The starting design is a 72-residue minibinder that lays its first two helices against Coenzyme PQQ synthesis D from Desulfatibacillum.

Target: MKSHRKKGRAGASDKKQETALISREEALAVVPMKNRDVVETRLESGDVVLEYPVTVRPFIAGIMKRIGRKAPPVQIKRIQLDALGTATWDMIDGEKSVGRLIKAFAGQYRLHPKEAETSVTQFIRELGKRGLIGLS

Starting design: SRKKILKKAKKIYKDVKKELKKYKKREGLTDDQAEFELENAEDATIDFLLEELGLEDEADKYVDKFKKFLNQ

Backbone model:
């Protein structure tokens, strides 16, 4: 991973460059852990539904006001995982790295390694963005 | 009317995207935090459209269409 823009050499380090230095190997070594505040429900289909609290930032509250709605301080968000997302979520145990999740997923579903990596890493990123997991 | 509702939603969302860039800088949000706030803004705007157009029961049919419309 490189910074978006190359700058001059002298004293060129900045916050964006430092946050972009994580390598593929470092990303694969990350170990996801489920957030304790997430409530899981299973549908008859076997799909997992995740409910989780999101603090409503003043930015979103302002939008709601413009459309004639009052924002609560906290919203409960809900997301339904499909079969593959459910399987991946069920593998997250706070001990398996992203790399190990990819291998397990590829083996279980007979996927090419690159396809499995793309799917799992995108899914992990989406979970992290929503606060459904922590990364360490 | 339908036209007025669609116009209102698109204007609000367009203004919101501009404001989010300023908000991100002012509040020191990470890229992921800003992306999540944009998703929440999009969701709120789509919910507005579904309710104002009476389409809540058919949401699965229209969510992707409204998402595309708002991001044109």
């Amino acid at each position: 991973m490189k910074s978006h823009r190359k700058k001059g050499r002298a004293g060129a380090s900045d916050k964006k460059q430092e946050t972009a230095l994580i390598s593929r190997e470092e990303a694969l070594a990350v170990v996801p852990m489920k957030n304790r505040d997430v409530v899981e429900t299973r549908l008859e289909s076997g799909d997992v539904v995740l409910e989780y609290p999101v603090t409503v930032r003043p930015f979103i509250a302002g939008i709601m006001k413009r459309i004639g709605r009052k924002a609560p301080p906290v919203q409960i968000k809900r997301i339904q995982l499909d079969a593959l997302g459910t399987a991946t979520w069920d593998m997250i145990d706070g001990e398996k790295s992203v790399g190990r999740l990819i291998k397990a997923f590829a083996g279980q579903y007979r996927l090419h390694p690159k396809e499995a990596e793309t799917s799992v890493t995108q899914f992990i990123r989406e979970l992290g963005k929503r606060g459904l997991i922590g990364l360490s | 009317s339908r036209k007025k509702i669609l116009k209102k939603a698109k204007k609000i969302y367009k203004d919101v995207k501009k404001e989010l860039k300023k908000y991100k800088k002012r509040e020191g949000l990470t890229d992921d935090q800003a992306e999540f706030e944009l998703e929440n803004a999009e969701d709120a705007t789509i919910d507005f459209l579904l309710e104002e157009l009476g389409l809540e029961d058919e949401a699965d049919k229209y969510v992707d269409k409204f998402k595309k419309f708002l991001n044109q």

The binder's V16, L20, Y23, N40 and F48 cover a hydrophobic patch formed by the target's F59, I60, I63 and I67. Acidic binder side chains, mostly on helix 2, pair with the target's R57, R66, R69, K77, R125, K129 and R130.

All structures and outcomes here are predictions from a structural model and have not been checked by experiment. Each mutant is built from and compared with the template, the best design so far. Swaps always refer to binder residues.

## Mutant 1: E37Q

Problem: E37, on helix 2, lies against the target's R57 and forms a salt bridge with it. What does E37Q do?

Solution: The mutant ranks far lower, and the model cannot place it reliably. Glutamine keeps the shape but loses the charge, so the ion pair probably matters.

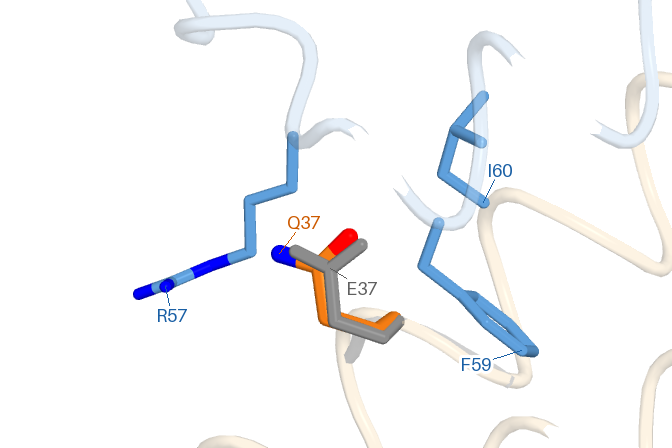
E37Q overlaid on the template's pose near R57, F59 and I60, with the old side chain gray, the new one orange and target residues blue. Each close-up shows one of several predicted models, with close polar atoms joined by dashes; the description keeps to bonds found in a majority of the models.

## Mutant 2: E37R

Problem: E37R reverses the charge facing the target's R57. How does it fare?

Solution: Predicted affinity falls sharply, and no dependable pose emerges. The two arginines likely repel each other.

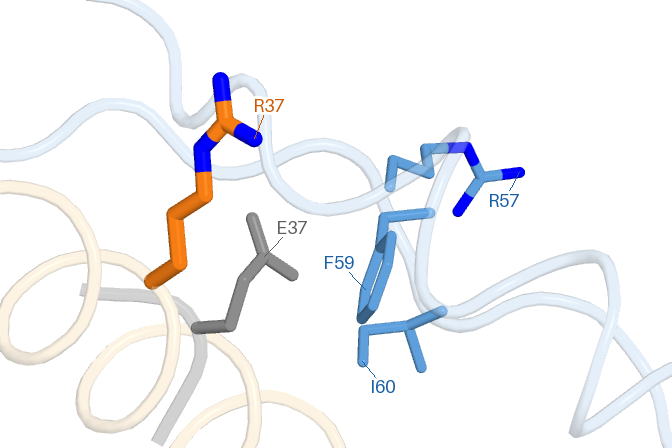
E37R with the target's R57, F59 and I60.

## Mutant 3: D32E and E51D

Problem: On helix 2, D32 pairs with the target's R125, and E51 with its R69. What happens when D32E lengthens one acid and E51D shortens the other?

Solution: The mutant comes out far behind in the prediction, its placement uncertain. Both charges survive, so reach may matter, though neither swap can be singled out.

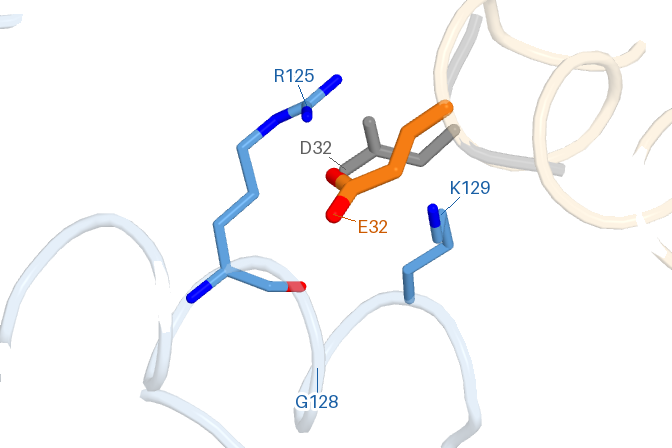
D32E overlaid on the template's pose near the target's R125, G128 and K129.

## Mutant 4: E37A

Problem: E37A trims the partner of the target's R57 to a methyl group. What follows?

Solution: It underperforms badly in silico and finds no convincing pose. Alanine presumably gives up both the salt bridge and the packing.

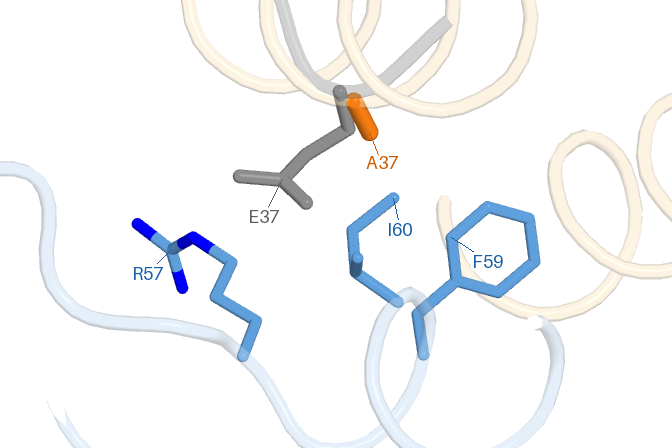
E37A overlaid on the template's pose near the target's R57, F59 and I60.

## Mutant 5: E35K

Problem: E35, on helix 2, forms salt bridges with the target's R125 and K129. What is the effect of E35K?

Solution: The swap is expected to hurt greatly, and the model settles on no clear arrangement. Lysine likely turns attraction into repulsion.

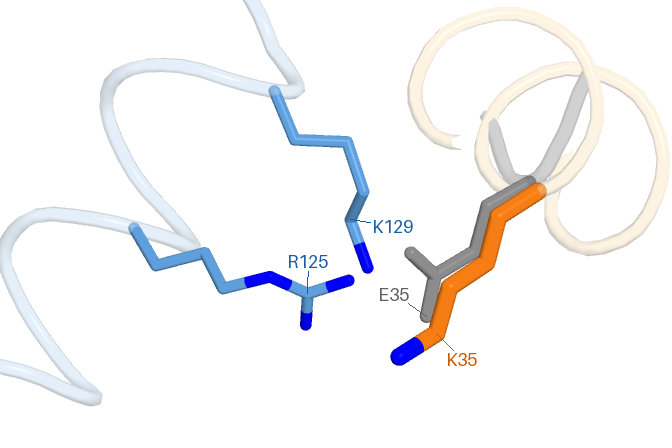
E35K overlaid on the template's pose near the target's R125 and K129.

## Mutant 6: E51W

Problem: E51W puts a large aromatic ring in place of the acid paired with the target's R69. Where does it rank?

Solution: It ranks lower. W51 only grazes R69, and the binder shifts, losing E19's salt bridge to the target's R66 and N40's packing on its I60. The ring seems a poor substitute for the ion pair.

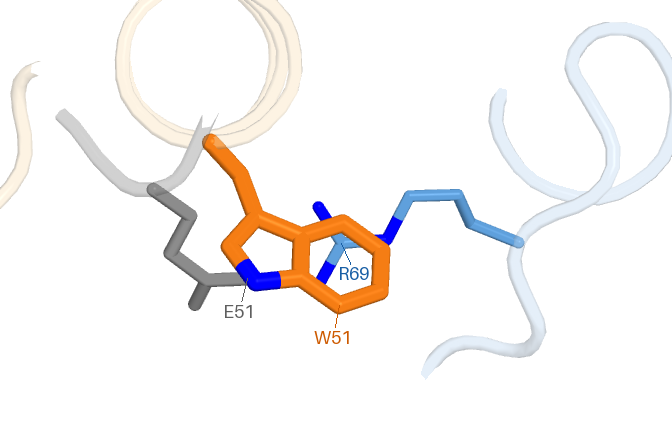
E51W with the target's R69.

## Mutant 7: L29W and D47W

Problem: L29, in a loop, brushes the target's R57, while D47, on helix 2, brushes its R69. What do L29W and D47W do together?

Solution: Predicted affinity drops steeply, with no trustworthy pose. Added bulk or the lost negative charge could be responsible, but the swaps are not separated.

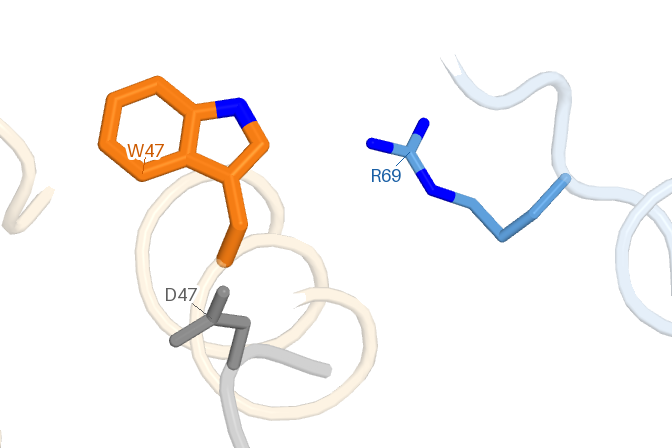
D47W with the target's R69.

## Mutant 8: E35W

Problem: E35W offers the target's R125 and K129 a ring instead of an acid. How does it compare?

Solution: It ranks much lower and cannot be placed with confidence. Taken with E35K, this suggests that the site needs a negative charge.

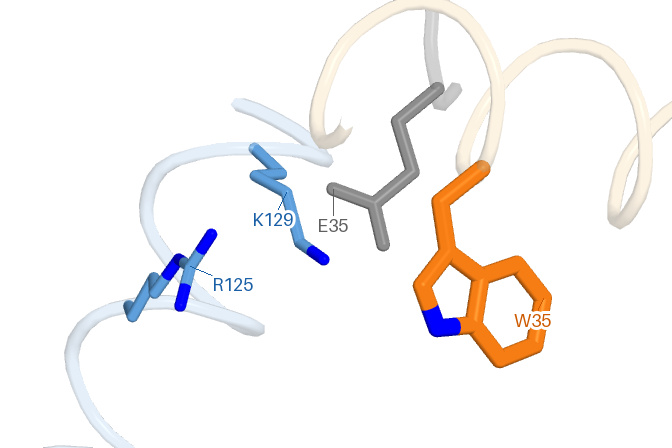
E35W with the target's R125 and K129.

## Mutant 9: V16P

Problem: V16, on helix 1, rests on the target's F59 and I63. What does V16P do?

Solution: The mutant underperforms heavily in silico, and its pose is unresolved. Proline lacks a backbone NH for hydrogen bonding and probably distorts the helix.

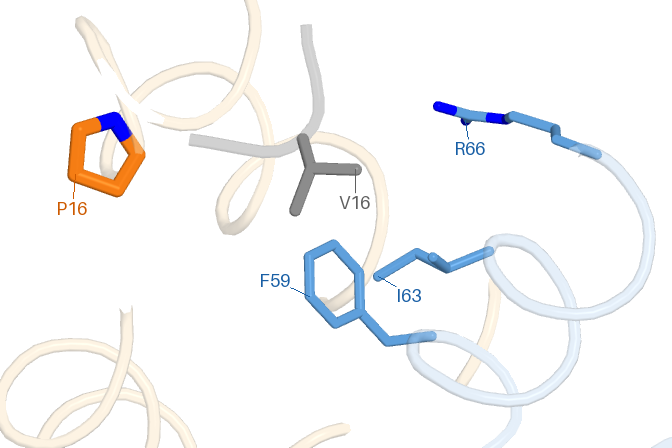
V16P overlaid on the template's pose near the target's F59, I63 and R66.

## Mutant 10: A41V

Problem: A41, on helix 2, only skims the target's F59, I60 and I63. How does the larger side chain of A41V fare?

Solution: It comes out ahead in the prediction and becomes the template. V41 packs against I63, likely filling space that alanine leaves open. The binder shifts, so E37 now meets the target's I60 and N40 hydrogen-bonds to its K77, while V16 and L20 stop packing on F59, and N40 on I60.

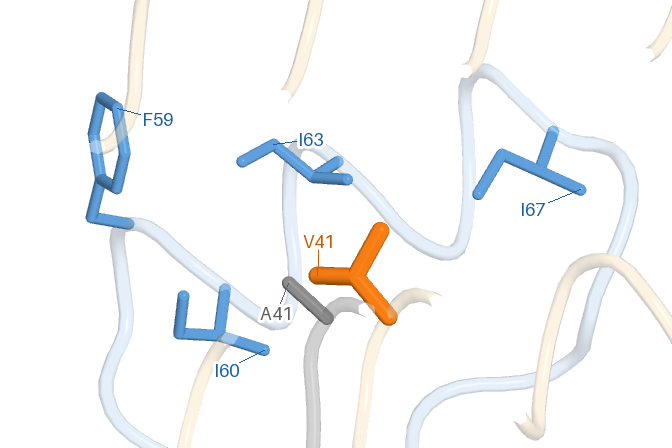
A41V with the target's F59, I60, I63 and I67.

## Mutant 11: F36I and E37Q

Problem: F36, on helix 2, lies against the target's V54, K129 and R130. E37 touches its I60 and pairs with its R57. What comes of F36I with E37Q?

Solution: The pair is expected to hurt severely, leaving no reliable pose. Losing E37's charge could be enough, so little can be said about isoleucine.

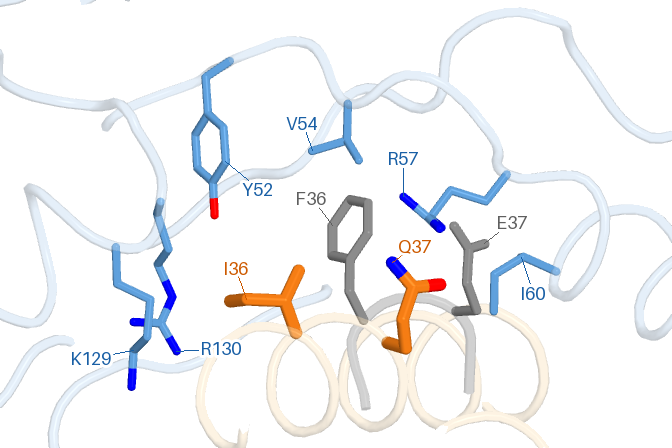
F36I and E37Q with the target's Y52, V54, R57, I60, K129 and R130.

## Mutant 12: E37Q

Problem: With V41 in place, E37 contacts the target's R57 and I60. What does E37Q alone do here?

Solution: It again ranks far lower, with uncertain placement. The packing from V41 apparently cannot make up for the missing salt bridge.

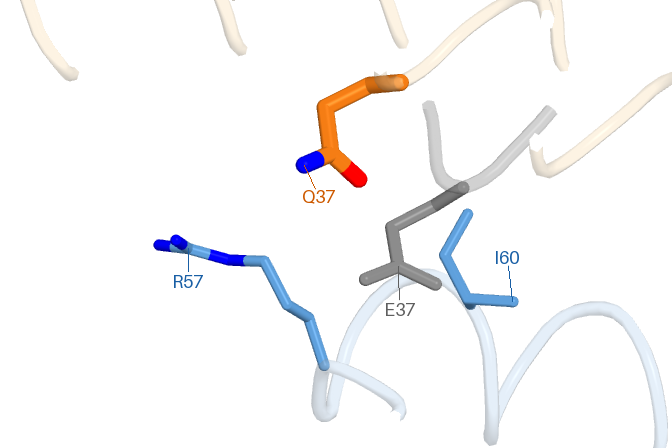
E37Q with the target's R57 and I60.

## Mutant 13: I12V and R26K

Problem: On helix 1, I12 lightly touches the target's R66 and I67, and R26 its F59. What is the result of I12V with R26K?

Solution: Predicted affinity falls. V12 still grazes I67, while K26 makes no lasting contact. Shorter side chains may lose useful reach, but such faint contacts do not clearly explain the result.

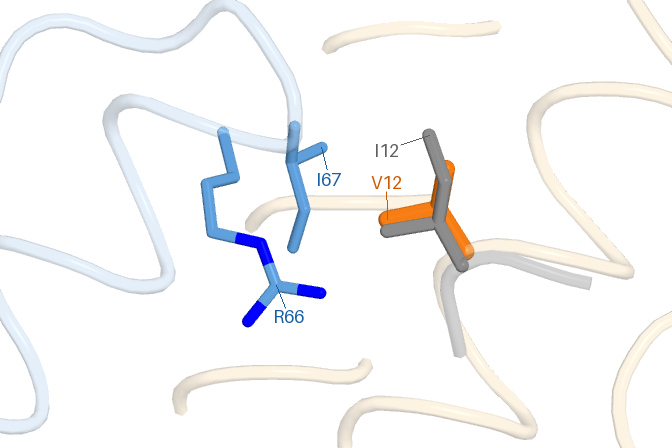
I12V with the target's R66 and I67.

## Mutant 14: V16G and F36L

Problem: V16 now rests on the target's I63, and F36 on its V54, K129 and R130. What happens when V16G and F36L shrink both?

Solution: The mutant outperforms in silico, and both swaps enter the template. G16 just skims F59 and I63, while L36 keeps K129 and R130. The binder shifts, bringing I12 onto the target's I67, L20 onto F59 and Y23 onto P58. E19 loses its salt bridge to R66, E35 its bridge to R125, and E37 its contact with I60. Less bulk may let helix 1 seat better, though neither swap can take the credit alone.

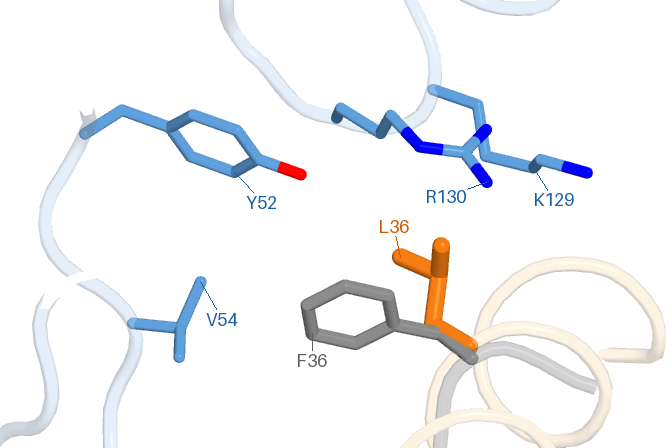
F36L with the target's Y52, V54, K129 and R130.

## Mutant 15: E37V

Problem: E37 now lies against the target's R57 and F59, still pairing with R57. How does hydrophobic E37V compare?

Solution: It comes out behind in the prediction. V37 packs against R57, F59 and I60, but the salt bridge is gone. As the binder shifts, E19 meets F59, Y23 leaves R57 and P58, and D47 loses a salt bridge with the target's R69. Extra packing seems not to replace the charge.

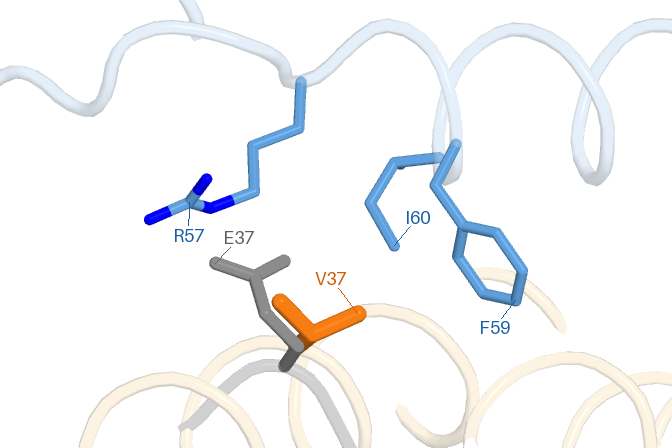
E37V with the target's R57, F59 and I60, the old binder overlaid on the new pose.

## Mutant 16: A44V

Problem: A44, on helix 2, makes only glancing contact with the target's I63 and I67. What does A44V do?

Solution: Predicted affinity rises, and the swap joins the template. V44 reaches the target's M64, and E19 regains its salt bridge to R66, though V41 stops packing on I63. A modest increase in nonpolar bulk probably suits this patch.

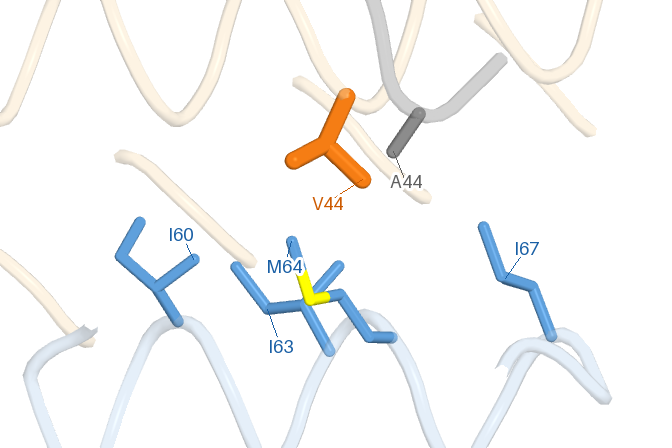
A44V with the target's I60, I63, M64 and I67.

## Mutant 17: L36Y

Problem: L36 lies along the target's K129 and R130. What is the effect of L36Y?

Solution: The mutant ranks far lower. Y36 contacts V54 and R130 but leaves K129. V41 regains I63, yet E39 sits near the target's like-charged E126, E19 loses R66 and Y23 loses P58. Phenylalanine was accommodated earlier, so the hydroxyl, or a ring in this altered template, may fit poorly.

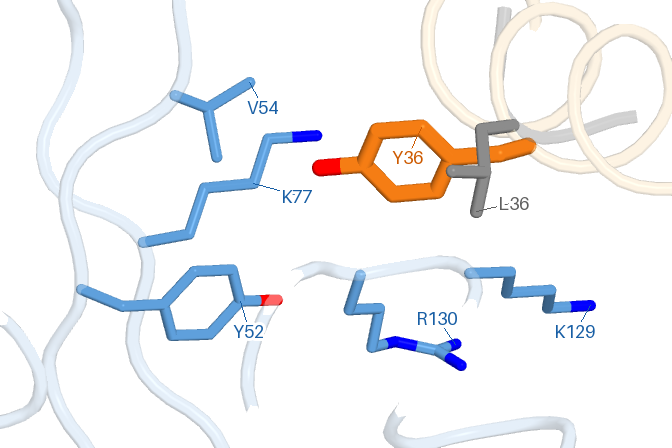
L36Y with the target's Y52, V54, K77, K129 and R130.

## Mutant 18: Y23F and V44Y

Problem: Y23, on helix 1, covers the target's R57, P58 and F59, and V44 rests on its M64. How do Y23F and V44Y fare together?

Solution: The mutant underperforms in silico. F23 keeps the same partners, while Y44 spreads over V56, I60, M64 and Q75 and hydrogen-bonds to Q75. E19 gains F59 and F48 gains R69, but E19's bridge to R66 and N40's packing on I60 disappear. Tyrosine may be too bulky at 44, although Y23F could contribute.

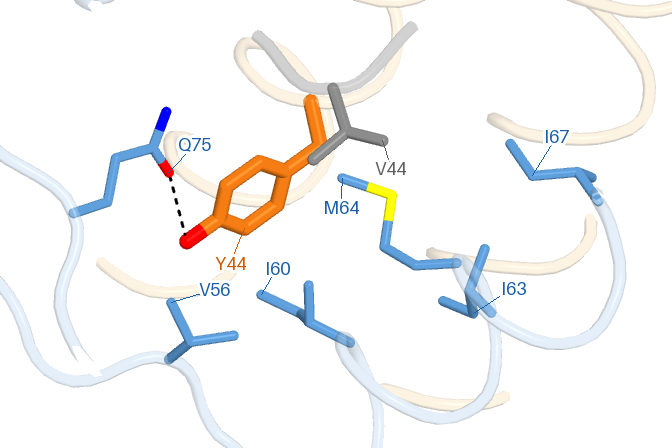
V44Y with the target's V56, I60, I63, M64, I67 and Q75.

## What the target wants

The best design is mutant 16, which carries V16G, F36L, A41V and A44V. It ranks far higher than the start, and its interface is predicted with confidence.

Final design: SRKKILKKAKKIYKDGKKELKKYKKREGLTDDQAELELENVEDVTIDFLLEELGLEDEADKYVDKFKKFLNQ

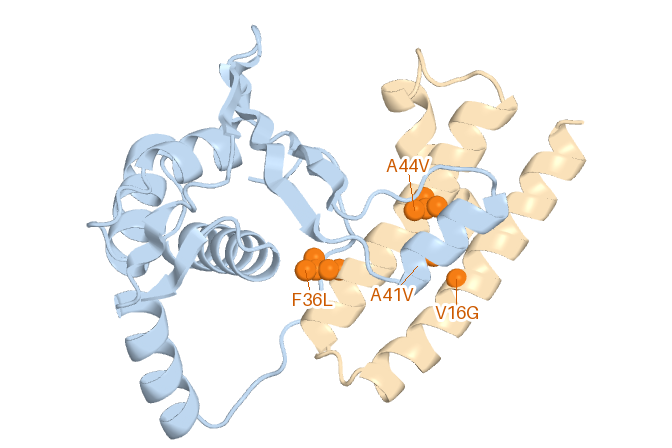
The final complex, with the target pale blue, the binder pale orange and side chains that differ from the start shown as orange spheres.

The predictions favor a hydrophobic center ringed by acids. At the center, the binder's L20, Y23 and V41 meet the target's F59, I12 and F48 meet I67, and V44 meets M64. N40 packs against I60 and hydrogen-bonds to K77. Valine is preferred to alanine at 41 and 44, and leucine at 36 with glycine at 16 is favored as a pair.

Around the rim, the best-supported needs are glutamate at 37 for the target's R57 and at 35 for its K129. The binder's E19, D32, E39, D43 and D47 pair with the target's R66, R125, R130, K77 and R69 respectively. E51 also appears worth keeping, while the binder's K67 remains near the target's like-charged R5, an untested spot.

The predictions argue against neutralizing or reversing the acids at 35 and 37, and against proline at 16, tyrosine at 36 and tryptophan at 51. Even changing acid lengths at 32 and 51 together is disfavored, and added contacts are not expected to help when they come at the cost of a key salt bridge.